The target is a DUF3572 domain-containing protein from Alphaproteobacteria.

Target sequence: MAKREPEPGLQDAETVGLAALAFLAEDAPRLGRFLALTGIGPDQLRSAADAPETLLAVLDHLLGDESLLLVFASTRGIRPETLVPAREALARTLGSETVHE

Starting antibody Fv, numbered sequentially along its heavy (H:) and light (L:) chains: VH: QVHLVQSGSELKKPGASVKVSCKASGYTLTDYLMKWVRQAPGQGLEWMGWISAKLDKPAYAQGFTGRFVFSLDTSVDTAFLEISSLKTEDTGIYYCATSEPEYEDGLFYYDYRLEVWGRGTLVTVSS VL: QSVLTQPPSASGTPGQSVNISCSGSSSLIRYQFMYWYQQLPGTAPKLLIYRDDERPSGVPDRFSGSKSDTSASLAISGLRSEDEADYYCATQRIYPARLLFGGGTKLTVL

Modelled complex:
């Protein structure tokens, strides 16, 4: 049995995150709201698009807006409940120290 | 060009409330993100968050999600910060600040840049 | 959570140059735009540098910014007595979203 690279959970999480980012980018008002909430510009987002922090921010943005989440899920044929595990997988890649806010 | 005029100093007792105003002139407030920054006496700058007429909810930084409320009155281009149940550690200068929206790749967007500042409102909370 | 670290003080003589450093993780510095603010005593802060190295209108070119993966620097050449102030670096964090300030550097011009 051949070994796979990287871990399927993280790679699947990155794929969901990138799909979510692409979904936001399809609609200028949706992207603009995300940029305002995160305080970054389109060029900065583009250069950091695959960073775990960026994908995590995108998934949290969707998880915090039920109507937007349901549109994303319907549009991409993705079950909404898969976003929480994806978010958690991305958060683990950031968690080398304990942060309490 | 936007000018931000803040209300005067406030002296309060613990448990009271205060409402700081920040009036924009030169442009309509609906076109801007109004940002708030705190500076405790002798300390550095601390981001509190922002409010916009165009977005559904204000954004609050961690530590400011309870007793601190941002609001707007766009009819008089004025932003407000209300602090309830005041504590002595709330003593500090409260600044409003904003920047022009940016245009890039066919999008208008707002960053957290603090280009135009009010003079600050000193809130003193003491028994 | 990562922080931006600045020396608490810096000094220089009129006409010389000084650099004020700001250090942090690459997630705070490499991937984020760096901002610099000047605060003269008793006044509101003023934006000096945005997007790492850009100056707003009215800021003289003797103020300049630069950065590497884990450090940023504000350079001030041709020091003047009116440059005595506190200087803050700041970055925009993507997650959780906020502007994160350094602790500030008090610049003295001898």
């Amino acid at each position: 049995m051949a070994k796979r690279e990287p871990e399927p959970g993280l790679q699947d999480a990155e794929t969901v995150g990138l799909a979510a980012l692409a979904f936001l980018a399809e609609d200028a008002p949706r992207l603009g709201r995300f940029l305002a909430l995160t305080g970054i510009g389109p060029d900065q987002l583009r250069s950091a698009a695959d960073a775990p922090e960026t994908l995590l921010a995108v998934l949290d943005h969707l998880l915090g807006d039920e109507s937007l989440l349901l549109v994303f899920a319907s549009t991409r044929g993705i079950r909404p409940e898969t976003l929480v595990p994806a978010r958690e997988a991305l958060a683990r890649t950031l968690g080398s120290e304990t942060v309490h806010e | 060009q936007v000018h931000l005029v803040q209300s005067g100093s406030e002296l309060k007792k613990p448990g009271a409330s205060v409402k700081v105003s920040c009036k924009a002139s030169g442009y309509t407030l609906t076109d801007y993100l109004m940002k708030w920054v705190r500076q405790a006496p002798g300390q550095g700058l601390e981001w509190m968050g922002w409010i916009s007429a165009k977005l559904d909810k204000p954004a609050y930084a961690q530590g400011f999600t309870g007793r601190f409320v941002f609001s707007l009155d766009t009819s008089v281009d004025t932003a407000f910060l209300e602090i309830s149940s005041l504590k002595t550690e709330d003593t500090g200068i409260y600044y409003c600040a904003t920047s022009e929206p940016e245009y890039e790749d066919g999008l208008f967007y707002y960053d957290y840049r603090l280009e135009v500042w009010g003079r600050g409102t000193l809130v003193t909370v003491s028994s | 959570q990562s922080v931006l670290t600045q020396p608490p003080s810096a000094s220089g003589t009129p006409g010389q140059s000084v650099n004020i450093s700001c250090s942090g993780s690459s997630s705070l510095i490499r991937y984020q735009f760096m901002y610099w603010y000047q605060q003269l005593p008793g006044t509101a802060p003023k934006l000096l540098i945005y997007r790492d190295d850009e100056r707003p209108s009215g800021v003289p070119d003797r103020f300049s910014g630069s950065k590497s993966d884990t450090s940023a620097s504000l350079a001030i050449s041709g020091l003047r007595s009116e440059d005595e102030a506190d200087y803050y670096c700041a970055t925009q964090r993507i997650y959780p979203a906020r502007l994160l300030f350094g602790g500030g550097t008090k610049l003295t011009v001898l």

Every structure here is predicted, and every binding outcome is computed from those structures rather than measured.

Only variants with better predicted binding fit the budget. Does H:Glu104Leu with H:Tyr109Leu, both in CDR-H3, qualify?

Result: It doesn't; predicted binding falls sharply. H:Glu104 originally lies against target Pro42 and Asp43 and hydrogen-bonds to the Asp43 backbone, while H:Tyr109 covers Leu35 and Ile40 through Pro42. Leucine offers neither a polar tip nor a broad ring, but the variant cannot be placed reliably, so the cause is uncertain. The starting antibody remains the working design.

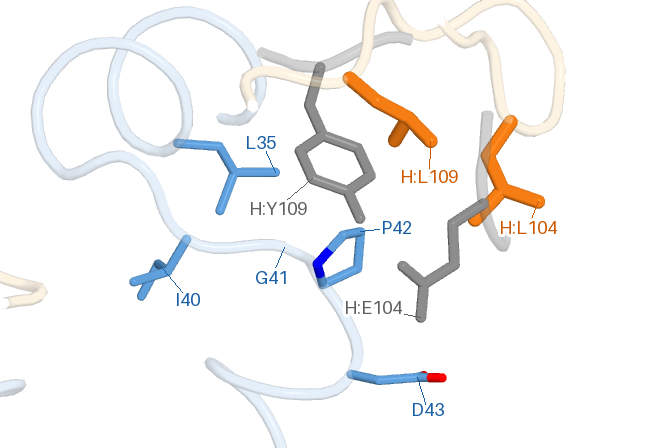
H:Glu104Leu and H:Tyr109Leu are overlaid on the earlier pose near Leu35 and Ile40 through Asp43, with old side chains gray, new ones orange and target residues blue. Only one of the repeated predictions is pictured each time, with dashes for its possible hydrogen bonds; the text counts only contacts that most of the models share.

Consider L:Gln32Asn in CDR-L1. Does it raise, lower or preserve predicted binding?

Result: It raises it. The shorter amide gives up its hydrogen bond to target Gln44, but the backbone of neighboring L:Tyr31 forms one instead. L:Gln92 also gains a bond to the target's Gly39 backbone while leaving Ile40. The shorter side chain may let the light chain settle more favorably. The edit joins the working design.

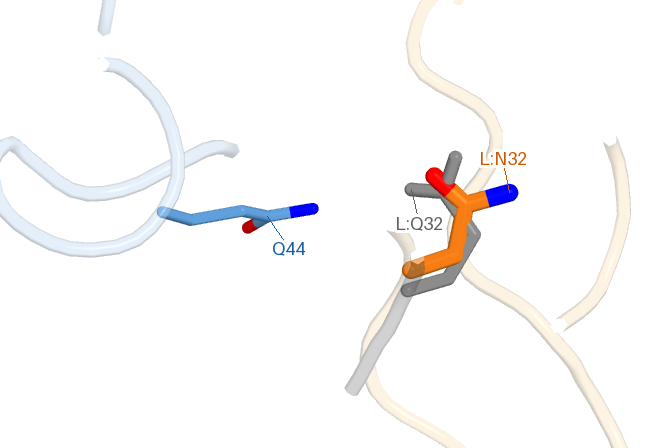
L:Gln32Asn is shown beside target Gln44.

Does H:Tyr110Phe with H:Asp111Met, in CDR-H3, reduce predicted affinity?

Result: Yes, it seems to drop steeply. Both positions only graze the target around Ala36 and Gly39, before and after. Farther along the loop, however, H:Glu104 loses its hold on target Asp43 and H:Asp105 leaves Pro42. The two polar groups removed may help shape the loop, though their effects cannot be separated. Neither edit is kept.

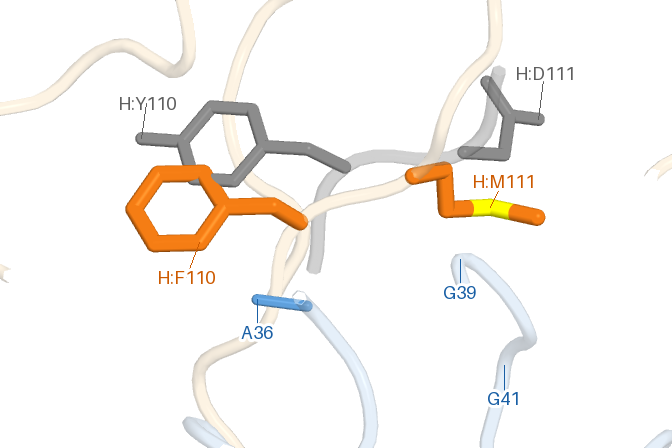
H:Tyr110Phe and H:Asp111Met are shown with target Ala36, Gly39 and Gly41.

Is binding predicted to get worse or better with H:Lys57Glu in CDR-H2?

Result: Most likely neither. Neither lysine nor glutamate makes a lasting contact with the target, which probably explains why even a charge reversal goes unnoticed. The working design keeps lysine.

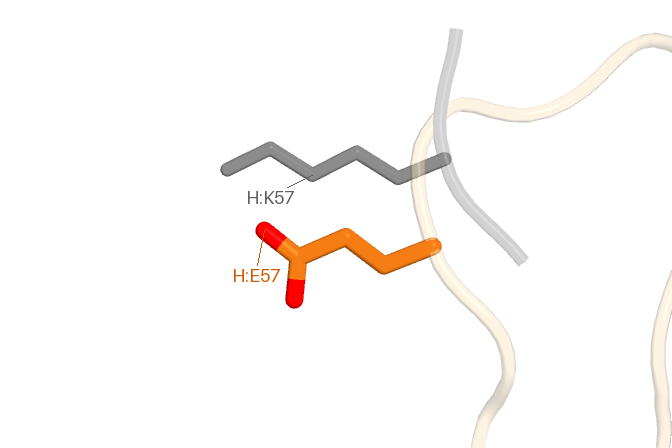
H:Lys57Glu is shown with no target residue close enough to draw.

If only a predicted gain earns a place, does L:Tyr95Phe in CDR-L3 qualify?

Result: It doesn't; predicted binding is flat. Removing the hydroxyl removes hydrogen bonds to target Asp60 and Arg87, yet the ring still rests on Glu53, Leu56, Ala57 and Asp60. Those bonds appear to add little, perhaps because water serves their partners equally well. Tyrosine stays.

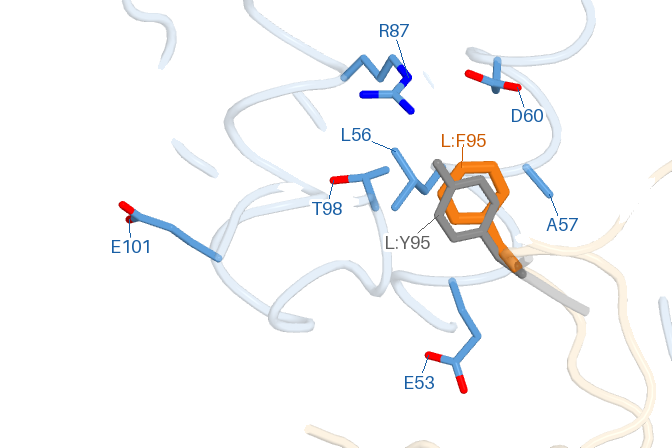
L:Tyr95Phe is shown among target residues including Glu53, Leu56, Ala57, Asp60 and Arg87.

Consider H:Leu107Lys in CDR-H3 with L:Ile94Val in CDR-L3. Does the pair raise, lower or preserve modelled binding?

Result: It lowers it greatly. In the working design, H:Leu107 sits on a nonpolar helical patch of target Ala28, Leu31 and Leu35, and L:Ile94 meets Ile40, Glu53 and Thr54. Lysine would bring a charge to that patch, while valine has less reach than isoleucine. Either could matter, and no dependable pose emerges to distinguish them. Both are dropped.

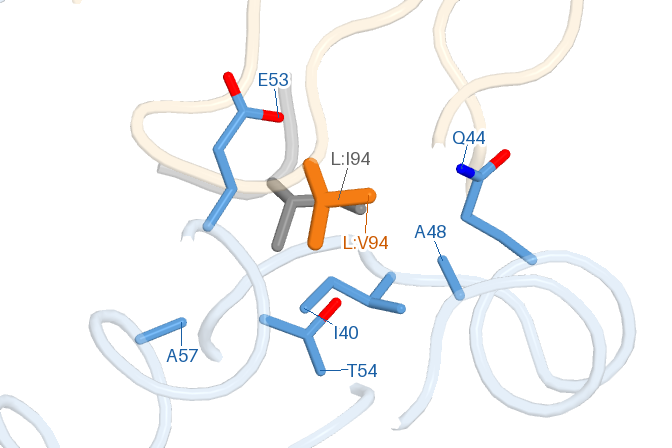
L:Ile94Val is shown near target Ile40, Glu53 and Thr54.

Does L:Tyr31Phe in CDR-L1, together with L:Ile94Arg, reduce the expected affinity?

Result: Yes, it seems to decrease greatly. Position L:31 loses its backbone bond to target Gln44 and its packing against Ala48 and Ala51. Arginine at L:94 leaves the isoleucine's site and only brushes Thr38 and Gln44, and the whole antibody shifts. A long, charged side chain may fit poorly beside Ile40, but this step does not isolate it. The working design is unchanged.

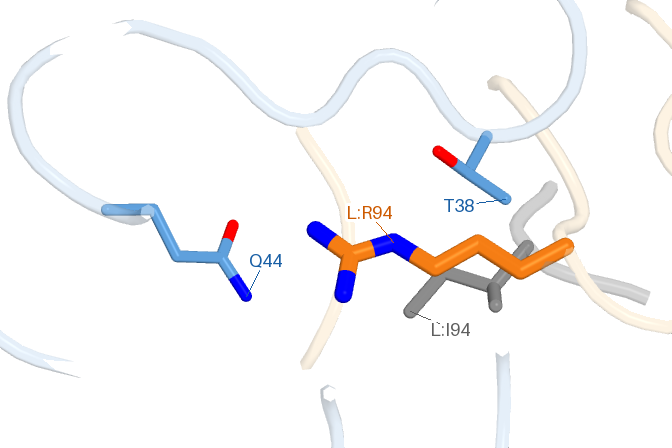
L:Ile94Arg is shown near target Thr38 and Gln44, with the earlier binder overlaid on the new pose.

Does predicted binding get worse or better with H:Tyr112His in CDR-H3?

Result: Much worse, most likely. Both rings lie against target Gly39, so the local contact does not explain the loss. Once again H:Glu104 lets go of Asp43 and H:Asp105 of Pro42, despite new light-chain contacts with Gln44. The larger tyrosine may brace CDR-H3, and it is retained.

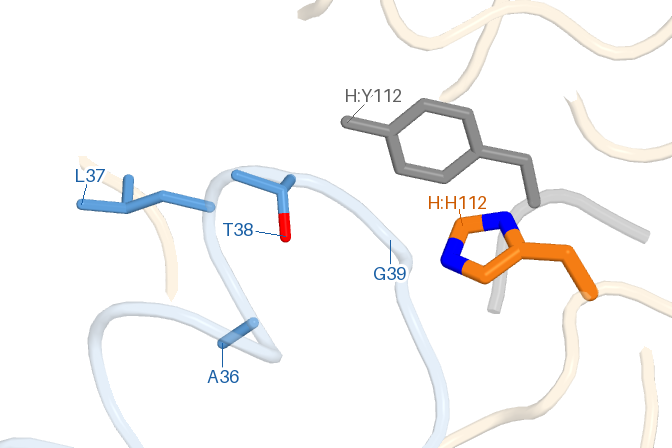
H:Tyr112His is shown beside target Ala36 through Gly39.

The budget covers only predicted improvements. Does H:Pro58Ser in CDR-H2 with H:Leu107Phe qualify?

Result: It qualifies; predicted binding goes up. Phenylalanine keeps the leucine's contacts with target Ala28, Leu31 and Leu35 and adds Gly32 and Pro42, as a broad ring on a nonpolar surface might. Position H:58 has no stable contact either way, although removing proline could change its loop, so the credit cannot be assigned. The gain comes despite the loss of H:Asp56's salt bridge to target Arg33 and L:Phe33's packing on Gln44. Both edits enter the working design.

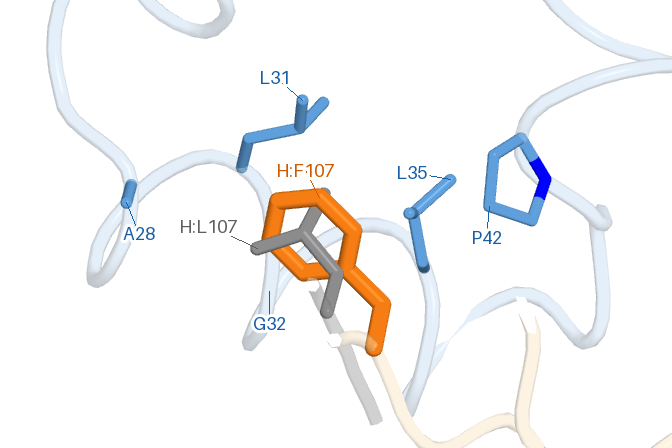
H:Leu107Phe is shown against target Ala28, Leu31, Gly32, Leu35 and Pro42.

Consider H:Asp105Val with H:Tyr109Leu, both in CDR-H3. Is predicted binding raised, lowered or preserved?

Result: It is lowered sharply. Valine cannot reproduce H:Asp105's salt bridge to target Arg46, and leucine replaces the ring spanning Leu35 and Gly39 through Pro42. As in the earlier step containing H:Tyr109Leu, no trustworthy pose results. That casts suspicion on the shared edit without isolating it. Neither edit is kept.

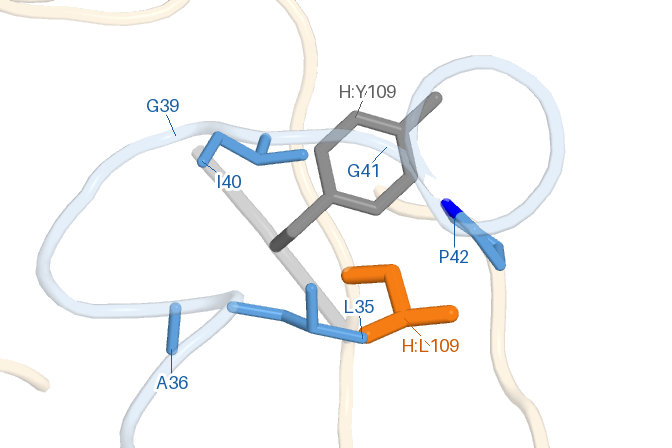
H:Tyr109Leu is shown with target Leu35, Ala36 and Gly39 through Pro42.

Does H:Asp105Gly with L:Pro96Phe, in CDR-L3, reduce modelled affinity?

Result: Yes, it seems to decrease. Glycine gives up the aspartate's contacts with target Pro42 and Arg46. At L:96, a proline that skims Glu97 becomes a ring resting on Thr98, and L:Arg93 gains a salt bridge to Glu53. Adding glycine and removing proline can each loosen a loop, which may outweigh the new contacts. The pair is set aside.

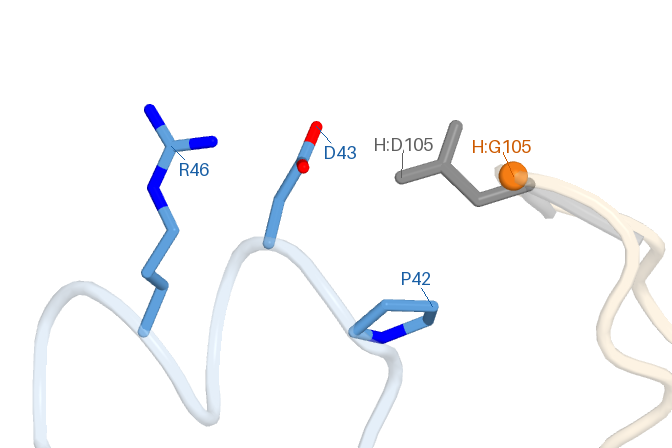
H:Asp105Gly is shown near target Pro42, Asp43 and Arg46.

Is binding expected to get worse or better with H:Phe107Val?

Result: Worse, most likely. Valine only just reaches target Gly32 and Leu35 and loses Ala28, Leu31 and Pro42 altogether. Because this edit comes alone, it suggests that the patch needs size as well as nonpolar character. Phenylalanine stays.

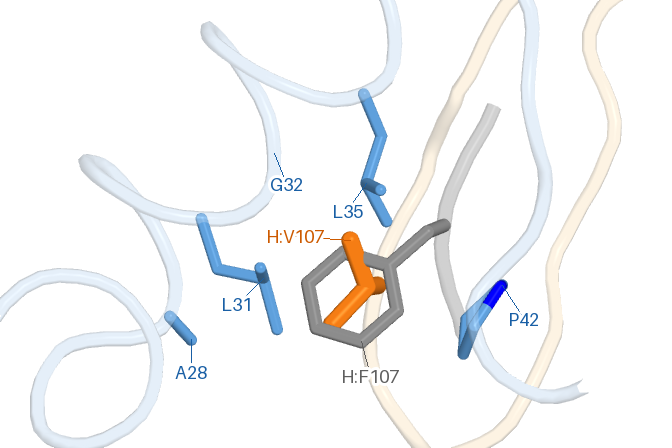
H:Phe107Val is shown against target Ala28, Leu31, Gly32, Leu35 and Pro42.

With room only for predicted gains, does L:Phe33Trp in CDR-L1 qualify?

Result: It doesn't; predicted binding is level. Both rings make only glancing contact with target Gln44, so the extra aromatic surface apparently finds nothing to cover. The working design keeps phenylalanine.

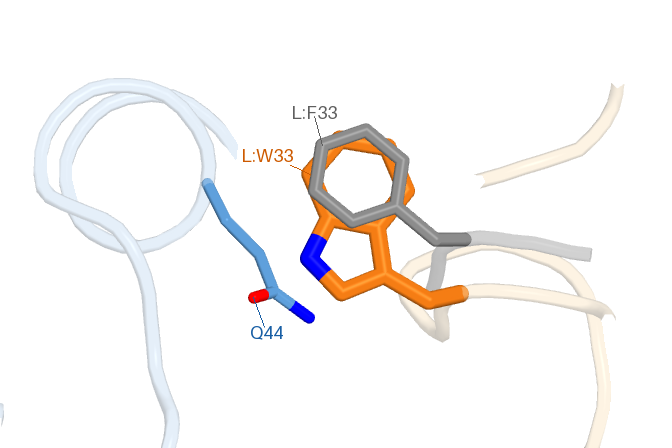
L:Phe33Trp is shown beside target Gln44.

Consider H:Asp111Asn in CDR-H3. Does it raise, lower or preserve computed binding?

Result: It lowers it. Both side chains merely skim target Gly39, and L:Phe33 even regains its packing on Gln44, so the contacts do not account for the decline. Since the earlier variant with methionine here also fares badly, the negative charge may help organize the loop. Aspartate is retained.

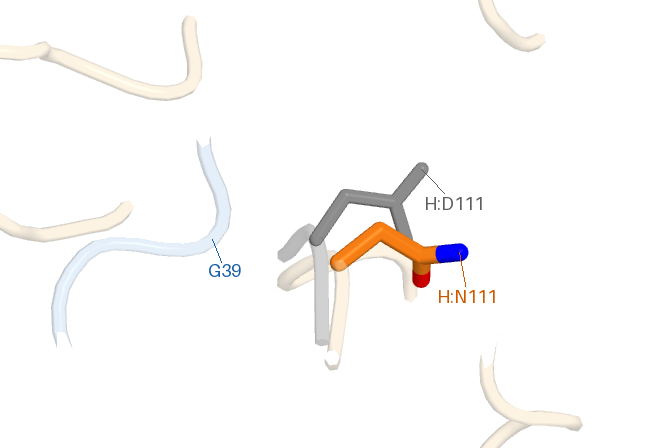
H:Asp111Asn is shown near target Gly39.

Does L:Ile94Gln reduce the binder's predicted affinity?

Result: Yes, it seems to decrease. Glutamine still meets target Ile40 and Glu53, and the residue adds hydrogen bonds to Thr54 and, through its backbone, Glu53. However, L:Tyr95 loses its contacts with Glu53 and Arg87, and L:Tyr31 leaves Ser47. The new bonds may not repay the cost of placing an amide beside nonpolar Ile40. Isoleucine stays.

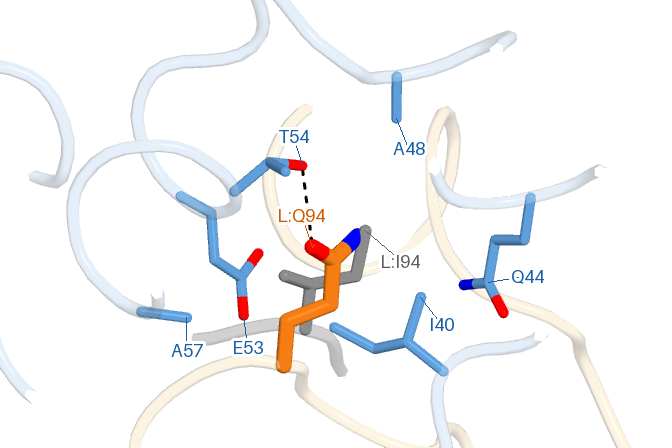
L:Ile94Gln is shown with target residues including Ile40, Glu53 and Thr54.

Does modelled binding get worse or better with L:Tyr31His and L:Tyr95Phe together?

Result: Most likely neither. Histidine keeps the backbone bond to target Gln44, which needs no particular side chain, and still contacts Ala48, though not Ser47 or Ala51. Phenylalanine again preserves the ring's packing without the bonds to Asp60 and Arg87. The essentials seem to survive at both sites, but with no gain neither edit is adopted.

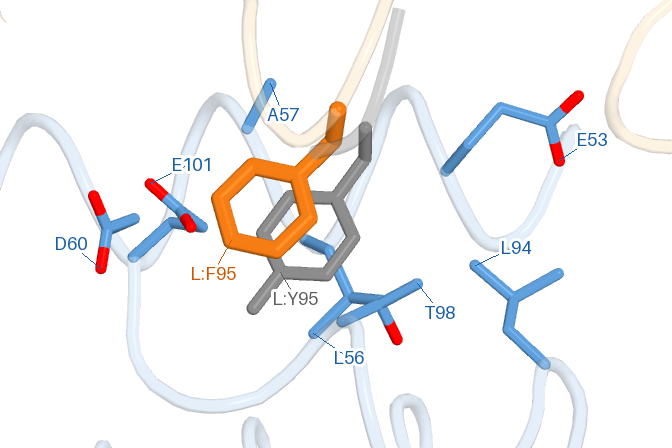
L:Tyr95Phe is shown among target residues including Glu53, Leu56, Ala57 and Asp60.

Only a predicted improvement is worth the budget. Does H:Asp105Asn qualify?

Result: It doesn't; predicted binding holds steady. Asparagine gives up the salt bridge to target Arg46 and the packing on Pro42, but replaces a like-charge encounter with Asp43 by a hydrogen bond. These changes plausibly cancel, a trade that valine and glycine cannot offer. The working design keeps aspartate.

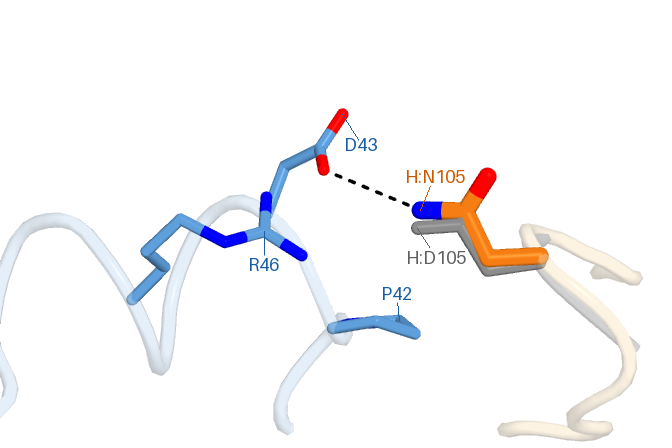
H:Asp105Asn is shown near target Pro42, Asp43 and Arg46.

Consider H:Glu104Ile with L:Ile94Val. Does the pair raise, lower or preserve predicted binding?

Result: It lowers it by a wide margin. Isoleucine at H:104 still touches target Pro42 but loses Asp43, including the backbone hydrogen bond, while valine at L:94 keeps its contacts with Ile40 and Glu53. The visible damage is at H:104, although L:Ile94Val appears in two much weaker predictions and cannot be cleared. Neither edit is kept.

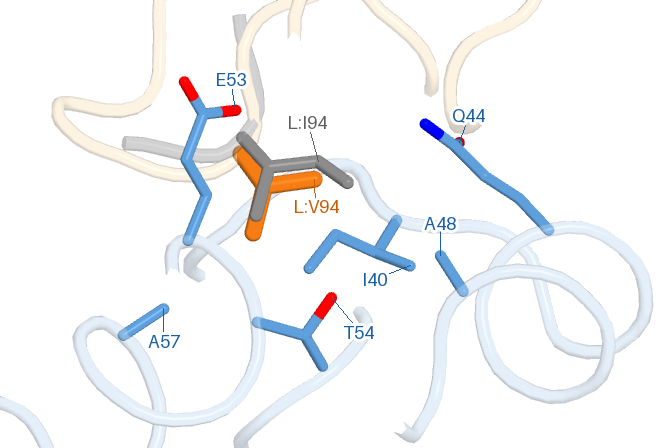
L:Ile94Val is shown beside target residues including Ile40 and Glu53.

The best design overall carries L:Gln32Asn, H:Pro58Ser and H:Leu107Phe. It is predicted to bind far better than the starting antibody, with moderate confidence in the modelled interface.

Final sequence: VH: QVHLVQSGSELKKPGASVKVSCKASGYTLTDYLMKWVRQAPGQGLEWMGWISAKLDKSAYAQGFTGRFVFSLDTSVDTAFLEISSLKTEDTGIYYCATSEPEYEDGFFYYDYRLEVWGRGTLVTVSS VL: QSVLTQPPSASGTPGQSVNISCSGSSSLIRYNFMYWYQQLPGTAPKLLIYRDDERPSGVPDRFSGSKSDTSASLAISGLRSEDEADYYCATQRIYPARLLFGGGTKLTVL

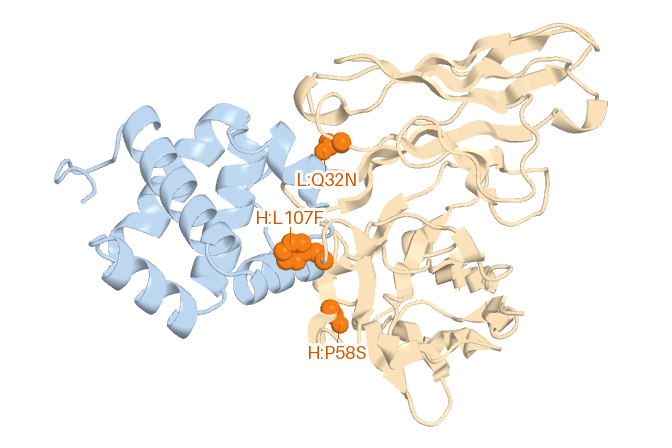
The final complex is shown with the target pale blue, the binder pale orange and the side chains that differ from the start as orange spheres.

For this target, the predictions favor a CDR-H3 that covers the helical patch from Ala28 to Leu35 and the stretch from Gly39 to Asp43. That means a large nonpolar side chain at H:107, with phenylalanine the best seen, and probably tyrosine at H:109 and glutamate at H:104, although those two are changed only in pairs. H:105 accepts aspartate or asparagine. H:Asp111 and H:Tyr112 matter more than their modest contacts suggest.

On the light chain, the predictions favor isoleucine at L:94 against target Ile40, an aromatic ring at L:95 with or without its hydroxyl, and the shorter asparagine at L:32, which accompanies a bond from the L:31 backbone to target Gln44. Charge reversal at H:57 and extra bulk at L:33 bring no predicted benefit. The changes to avoid are a small or probably a charged side chain at H:107, a polar one at L:94, and edits that pull H:Glu104 away from the target's Asp43 backbone.